Antibody Fv replacements against a DUF2829 protein

The target is a DUF2829 domain-containing protein from Bacillota: MNIIEAIKKALQENKAITNPDDLEGGLAFLPTNSDCFGIVLMPTEPILDRKDGISTEVWQAPGRFWNPRAADLLREDWELV

The starting Fv, numbered sequentially along each chain, is: VH: EVKLLESGPGLVQPSQTLSLTCTVSGFSLTKYAVSWVRQPPGKGLEWIAAIFKKGGTNYNSALKSRLSINRDTSKSQVFLKMNSLQTEDTAIYFCTRVGIIWTIDYWGPGTMVTVSS VL: DIQMTQSPPSLSASLGDKVTITCQASQDIFILLAWYQQKPGKAPRQLIRYAELTNLGTPSRFSGSGSGRDFSFSISNVASEDIASYYCLQLYSGNTFGAGTKLEIK

Computed backbone of the complex, before any changes:
């Protein structure tokens, strides 16, 4: 899907969008129409959190206001997650 | 169809070790995390532990010293062990699936564990 | 650790009422909060994720709102099938359920 088709479908289904490269990097994007959030960057994988010499896998905090590059907008391999 | 099914001993004695198995179908343990949540009779829900799609683990900090979570991805099974059981550990234990973007999206029916002498 | 303060612990409502349940997080959790319904004797099911996104199959009379620390869940036009306990769950770091709200119909 191109990005417009993917976003429309994600809003209808209340899902996120991603592509093979961003999914490999552990990232998806949750579309919103919120002026406070924009499109939200959602980590799809935990990271190692090192505390007091102990490593655990924890869920990462999401980001606000995805800032796409032109190449991101031009991709045709967007998919829902 | 996504399904999760818990199995366990039902009745155990204090100080013993609880062993629970969650058998899953309709998804791969290499693609989805699985967690355990318990509910004492008449009380609220308590998250216990998770095992992630790459095999890393996370535990409720209050229970961490007594917990171990493991899996066998080829058998679609997740295992929870809890040492040093006390009567306060009496609860329904639920196995749950965690969605790709971090929500508990499916629950098993739960299995009752009673800790009594 | 993130604490979730859910209120009220119980509600009694008449059919057709609007009810509101709140959760407050001990720190900013952005929109990483979900709402669950648990009918008596059953496993919970997810109604709302990311504070306000309703799942497929969730009746439109259920809604959620909020971000940061303060979150609300509302049922408009309460029906008899809404007799259940309701829980919030923070998804930001680890997981923490609210203490729950039991809804009864008078």
């Amino acid at each position: 899907m191109n990005i417009i088709e993917a976003i429309k479908k994600a809003l209808q289904e209340n899902k996120a969008i991603t592509n093979p490269d961003d999914l490999e990097g552990g990232l998806a994007f949750l579309p919103t129409n919120s002026d406070c959030f924009g499109i939200v960057l959602m980590p799809t994988e935990p990271i190692l959190d090192r505390k007091d010499g102990i490593s655990t896998e924890v869920w990462q905090a999401p980001g606000r206001f995805w800032n796409p590059r032109a190449a991101d907008l031009l991709r045709e391999d967007w998919e829902l997650v | 169809e996504v399904k999760l099914l818990e199995s366990g001993p039902g009745l155990v004695q204090p100080s013993q070790t609880l062993s629970l198995t969650c058998t899953v179908s309709g998804f791969s343990l290499t693609k989805y995390a699985v967690s355990w949540v318990r509910q004492p009779p008449g009380k609220g829900l308590e998250w216990i532990a998770a095992i992630f799609k790459k095999g890393g683990t996370n535990y409720n900090s209050a229970l961490k010293s007594r917990l171990s979570i493991n899996r066998d991805t080829s058998k679609s099974q997740v295992f929870l062990k809890m040492n040093s059981l006390q009567t306060e550990d009496t609860a329904i234990y639920f196995c749950t699936r965690v969605g790709i973007i971090w929500t508990i999206d499916y629950w098993g029916p739960g299995t009752m564990v009673t800790v009594s002498s | 650790d993130i604490q979730m303060t859910q209120s009220p612990p119980s509600l009694s409502a008449s059919l057709g009422d609007k009810v509101t349940i709140t959760c407050q997080a001990s720190q900013d959790i952005f929109i990483l909060l979900a709402w669950y319904q648990q009918k008596p004797g059953k496993a919970p099911r997810q109604l709302i994720r990311y504070a306000e996104l309703t799942n497929l199959g969730t009746p439109s009379r259920f809604s959620g709102s909020g971000s940061g620390r303060d979150f609300s869940f509302s049922i408009s036009n309460v029906a008899s099938e809404d007799i259940a306990s309701y829980y919030c769950l923070q998804l930001y770091s680890g997981n923490t359920f609210g203490a729950g709200t039991k809804l009864e119909i008078k």

Nothing here has been measured, and all structures and effects on binding are a model's predictions.

How does heavy-chain I100D with light-chain Y92R stack up against the starting design on predicted binding? Behind it. Originally I100 touches target T44 and Y92 touches target A61, but the variant cannot be placed with confidence. Charge may suit these contacts poorly, though neither replacement is tested alone. The start remains the running best.

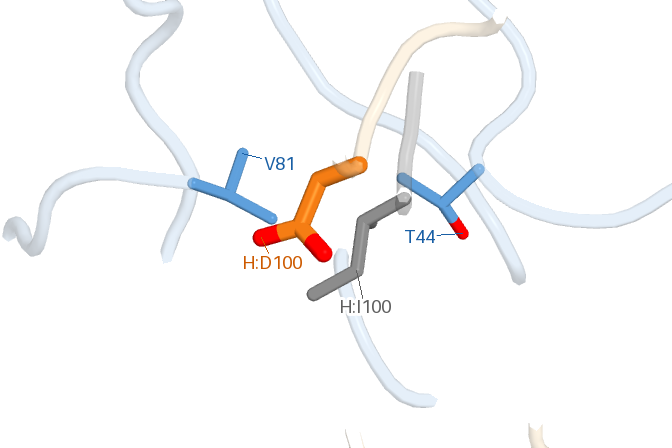
Heavy-chain I100D near target T44 and V81, with the old side chain gray, the new one orange and target residues blue. Throughout, dashed lines are the polar contacts of just the one model drawn; the text counts only contacts that most of the models share.

Rank light-chain F30I against the running best: which is predicted to bind more strongly? Neither; they look equivalent. Isoleucine covers target F37, V40, P62 and R64 as phenylalanine does, so the ring seems dispensable on this largely nonpolar patch. Heavy-chain contacts shuffle, and the replacement is set aside.

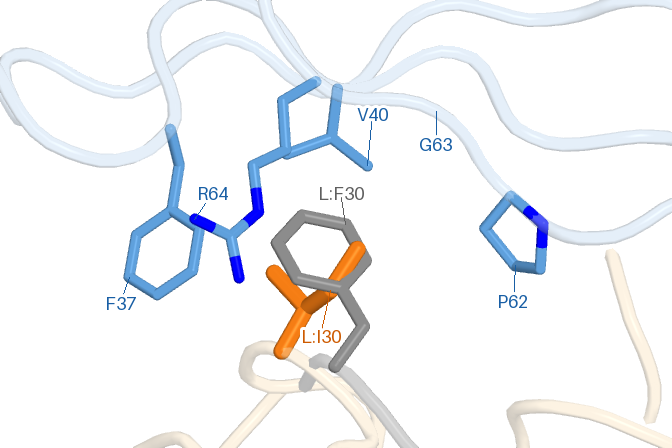
Light-chain F30I with target F37, V40, P62 and R64.

Is heavy-chain F52N modelled as a stronger or weaker binder than the running best? Weaker. F52 lies against target P46, E57 and W59, while the asparagine design finds no reliable placement. A small polar amide probably cannot replace a ring beside proline and tryptophan, and F52 stays.

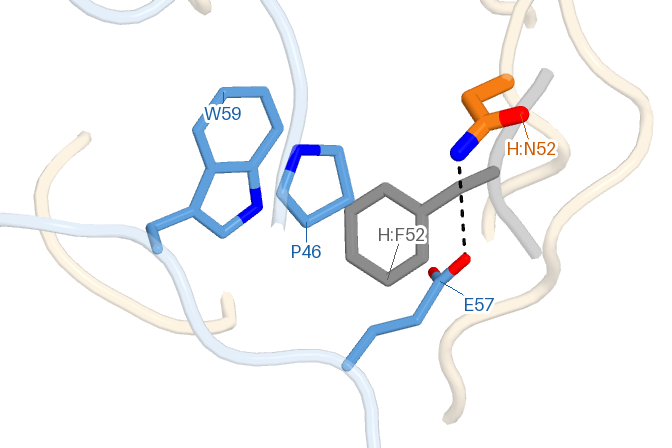
Heavy-chain F52N with target P46, E57 and W59.

True or false: with heavy-chain G56Y, predicted binding falls short of the running best? False; it binds just as well in the model. Glycine's backbone hydrogen bond to target E57 gives way to tyrosine resting against target L48 and E57. The trade appears even and is not adopted.

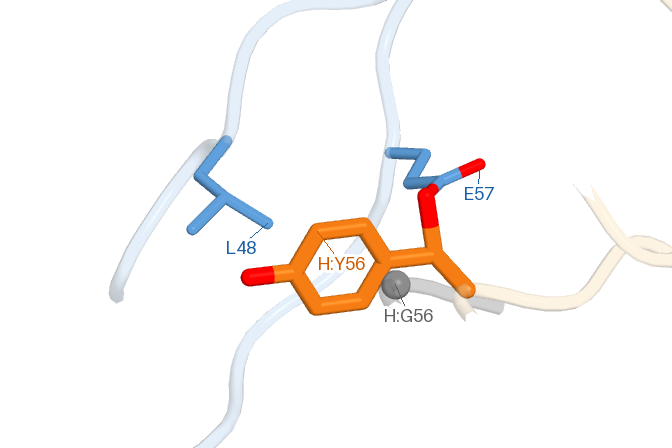
Heavy-chain G56Y with target L48 and E57.

Is heavy-chain I100S/I101T expected to keep, gain or lose binding? It is likely to lose binding. The isoleucines meet target T44 and M42 respectively, and without them the modelled complex becomes uncertain. Smaller, polar side chains plausibly give up useful nonpolar contact at one or both positions, so the pair is dropped.

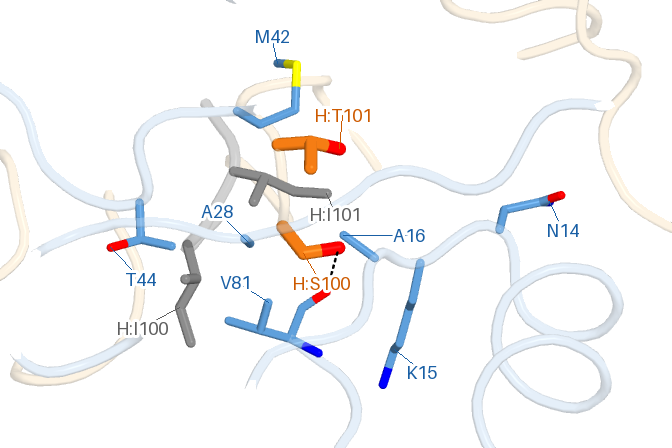
Heavy-chain I100S/I101T with target residues including M42 and T44.

Might heavy-chain K53R with light-chain G94D be expected to bind more poorly? No; predicted binding is similar. Arginine preserves the salt bridge to target E45 and also reaches target L23, hydrogen bonding to its backbone. Light-chain position 94 only grazes target W59 either way. The added contacts bring no net benefit, and neither replacement is kept.

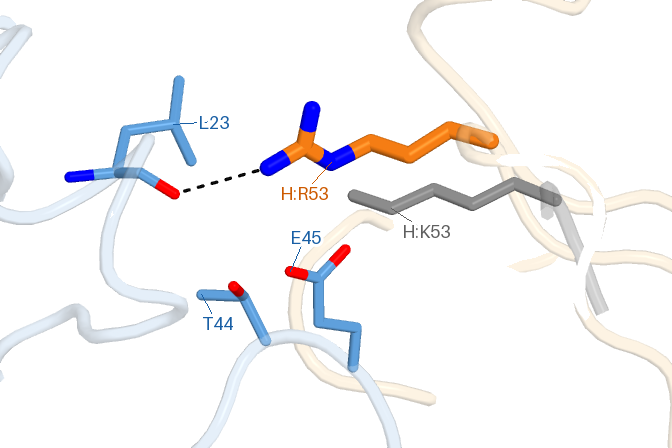
Heavy-chain K53R with target L23, T44 and E45.

How does heavy-chain I100L/I101L stack up against the running best on computed binding? Roughly level. L101 still meets target M42, while L100 leaves target T44 and merely brushes target V81. Heavy-chain F52 also loses target W59. Staying hydrophobic may be what makes the pair tolerable, but the running best is unchanged.

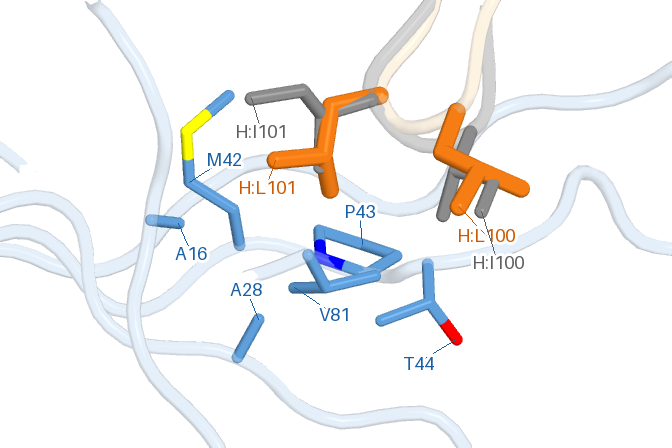
Heavy-chain I100L/I101L with target M42, T44 and V81.

Rank heavy-chain G56T against the running best: which binds more strongly in the model? Neither. Threonine hydrogen bonds to target E57 and leans against it, where glycine offers a backbone hydrogen bond. The position seems to have room for a side chain, but this one is not carried forward.

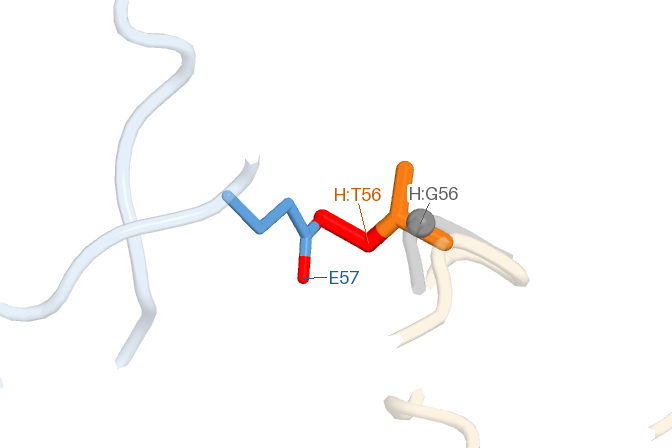
Heavy-chain G56T with target E57.

Is heavy-chain V98E with light-chain F30L predicted to be a stronger or weaker binder? Weaker. V98 only skims target W59, F30 covers the patch around target F37, and the variant has no dependable bound arrangement. Since light-chain position 30 tolerates isoleucine, the new charge is the likelier culprit, although leucine's shape could matter. Both replacements are discarded.

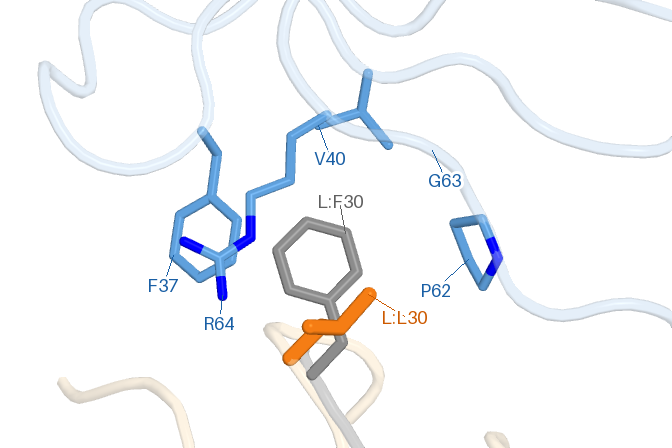
Light-chain F30L with target F37, V40, P62 and R64.

True or false: with light-chain L32I/N95K, the Fv is no longer expected to bind as well as the running best? False; predicted binding holds steady. I32 retains leucine's contact with target P62 and adds target M42. K95 just reaches target W59, where asparagine has no steady contact. These look like minor adjustments, and neither is retained.

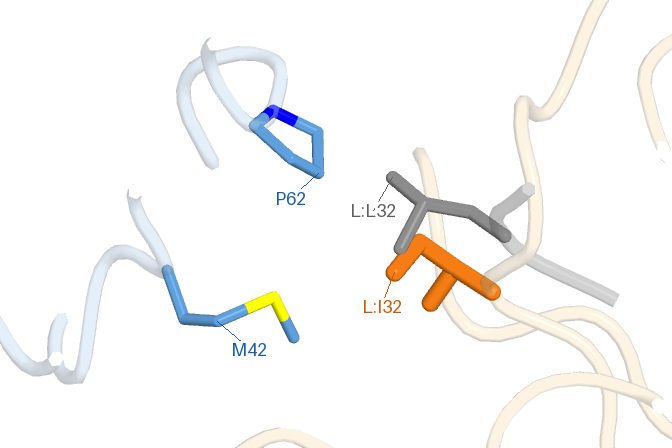
Light-chain L32I with target M42 and P62.

Should heavy-chain K54I with light-chain Y50N keep, gain or lose binding? It is predicted to lose binding. K54 forms a salt bridge with target E45, and Y50 lies over target L30 and M42. With both replaced, the model cannot settle on a complex. The missing charge, the missing ring or both could be responsible, and the original residues stay.

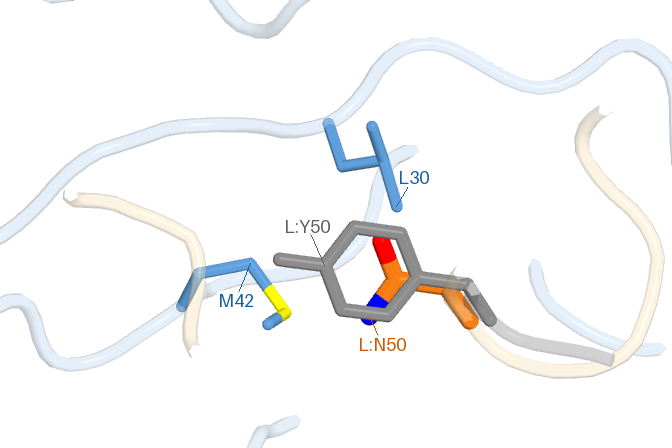
Light-chain Y50N with target L30 and M42.

Might heavy-chain I100F be expected to bind more poorly? No; the prediction is about the same. Phenylalanine extends isoleucine's contact with target T44 to target M42 and P43, while heavy-chain F52 loses target P46. Gain and loss may cancel, and the replacement is left out.

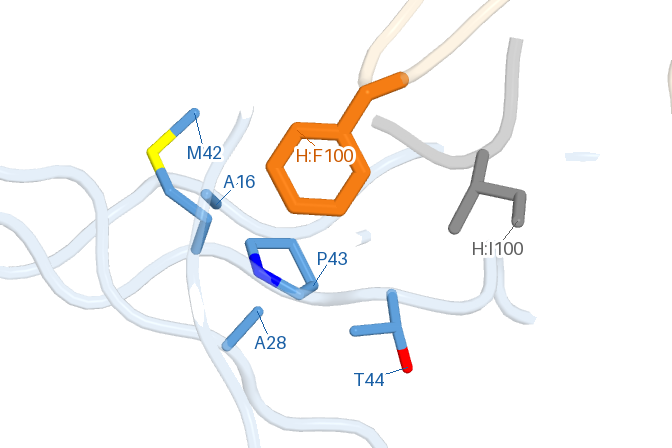
Heavy-chain I100F with target M42, P43 and T44.

How does heavy-chain G99Y with light-chain F30I stack up against the running best on predicted binding? Ahead of it. Where glycine has no steady contact, Y99 rests against target V81 and hydrogen bonds to its backbone. I30 holds phenylalanine's patch and adds target G63. The Fv shifts, giving light-chain D28 a salt bridge to target R64 while heavy-chain W102 loses target P43 and Q60. Because F30I alone is neutral, the tyrosine probably drives the gain, perhaps helped by I30. Both enter the new running best.

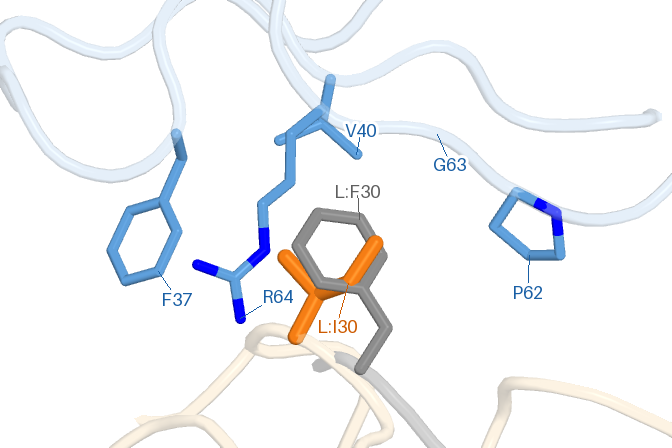
Light-chain F30I with target F37, V40, P62, G63 and R64.

Rank heavy-chain G56Y with light-chain Y50M against the running best: which is expected to bind more strongly? The running best, which stays. G56 now only grazes target E57, whereas Y56 meets target P46, L48 and E57. M50 still touches target L30 and M42, but light-chain I30 loses target G63 and light-chain L32 loses target M42. As G56Y is neutral in the starting design, suspicion falls on losing the Y50 ring.

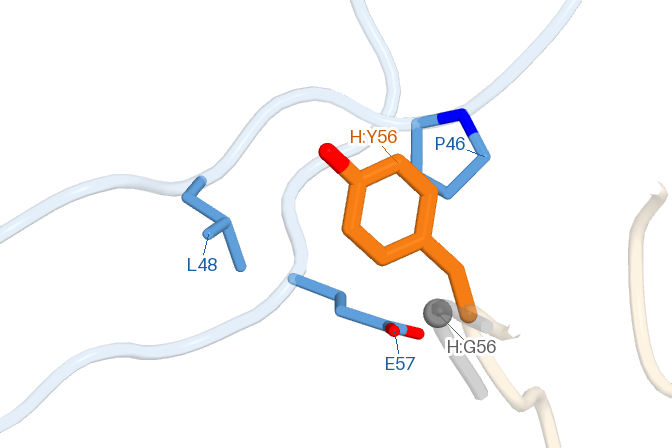
Heavy-chain G56Y with target P46, L48 and E57.

Is light-chain Y92T a stronger or weaker binder than the running best in the model? Neither; it is about on par. Threonine touches target P62 just as tyrosine does here, suggesting that this contact needs no large ring. Y92 remains.

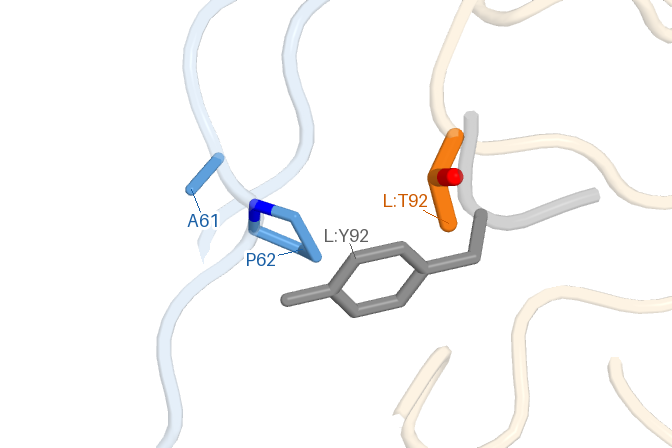
Light-chain Y92T with target A61 and P62.

True or false: with heavy-chain G56Y and light-chain L53R, predicted binding drops below the running best? False; the model has it binding better. Y56 turns a glancing touch on target E57 into fuller contact with target P46 and E57. R53 keeps leucine's contact with target N14 and adds a hydrogen bond to the backbone of target P31, a natural role for a long donor side chain. G56Y brings no gain in its other designs, which points toward arginine without isolating it. Both are carried forward.

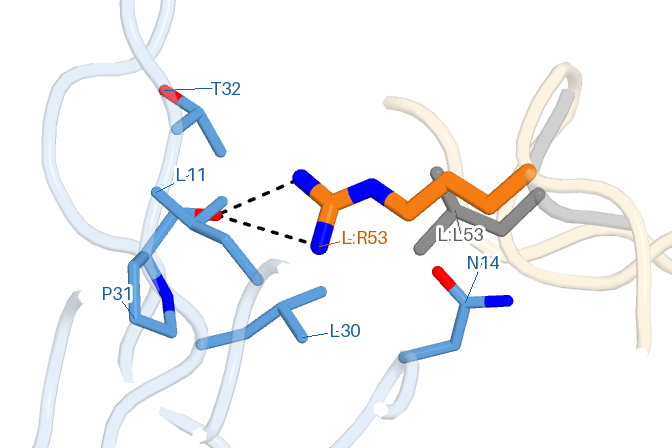
Light-chain L53R with target N14, L30 and P31.

Is heavy-chain I100L expected to keep, gain or lose binding against the running best? It is likely to gain binding, and it is adopted. Leucine preserves isoleucine's contacts with target T44 and V81 and adds target M42, so its different branching seems to fit better. The earlier, neutral I100L/I101L design lacks the shifted position and also changes the neighbouring residue, either of which might explain the difference.

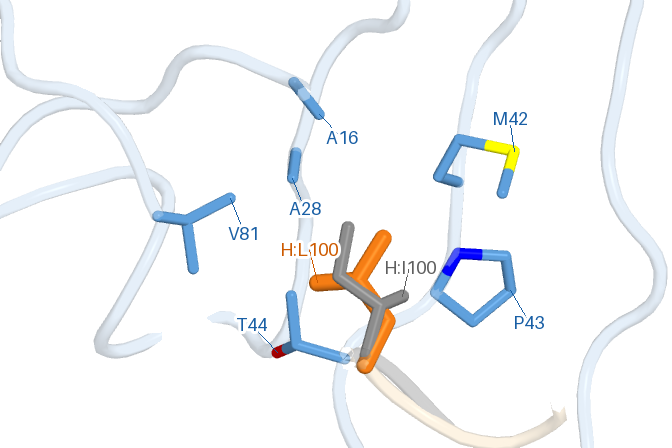
Heavy-chain I100L with target M42, T44 and V81.

The overall best design carries heavy-chain G56Y/G99Y/I100L and light-chain F30I/L53R. It is predicted to bind far better than the start, with moderate confidence in its interface. Its sequence is: VH: EVKLLESGPGLVQPSQTLSLTCTVSGFSLTKYAVSWVRQPPGKGLEWIAAIFKKGYTNYNSALKSRLSINRDTSKSQVFLKMNSLQTEDTAIYFCTRVYLIWTIDYWGPGTMVTVSS VL: DIQMTQSPPSLSASLGDKVTITCQASQDIIILLAWYQQKPGKAPRQLIRYAERTNLGTPSRFSGSGSGRDFSFSISNVASEDIASYYCLQLYSGNTFGAGTKLEIK

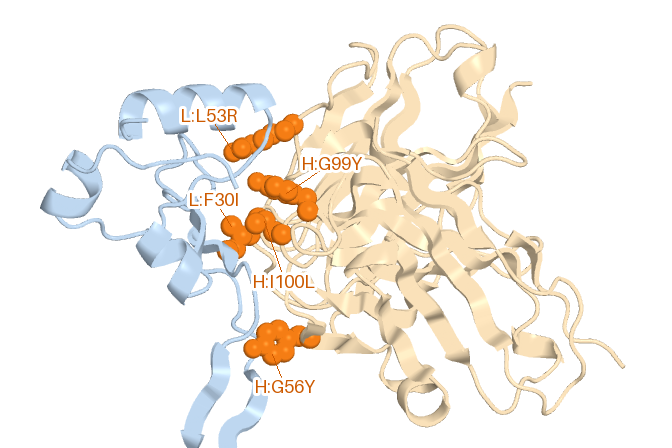
The whole final complex, with the target pale blue, the binder pale orange and side chains that differ from the start as orange spheres.

The predictions favor nonpolar contact supported by hydrogen bonds to the target's backbone. In heavy-chain CDR3, that means tyrosine at 99, which bonds to target A16 and V81 in the final model, and hydrophobic residues at 100 and 101 along target M42 to E45, with leucine preferred at 100 in this setting. Heavy-chain F52, Y56 and W102 gather aromatic rings around target W59, though position 56 is permissive.

On the light chain, the predictions favor isoleucine or phenylalanine at 30 against target F37, V40 and P62, tyrosine at 50 over target L30, and arginine at 53 reaching target P31. Heavy-chain K54 and light-chain D28 supply charges complementary to target E45 and R64.

They disfavor asparagine at heavy-chain 52. On the less certain evidence of paired replacements, they also disfavor charged or small polar residues at heavy-chain 98, 100 and 101, and removal of the light-chain Y50 ring. Extra contacts alone often leave predicted binding unchanged.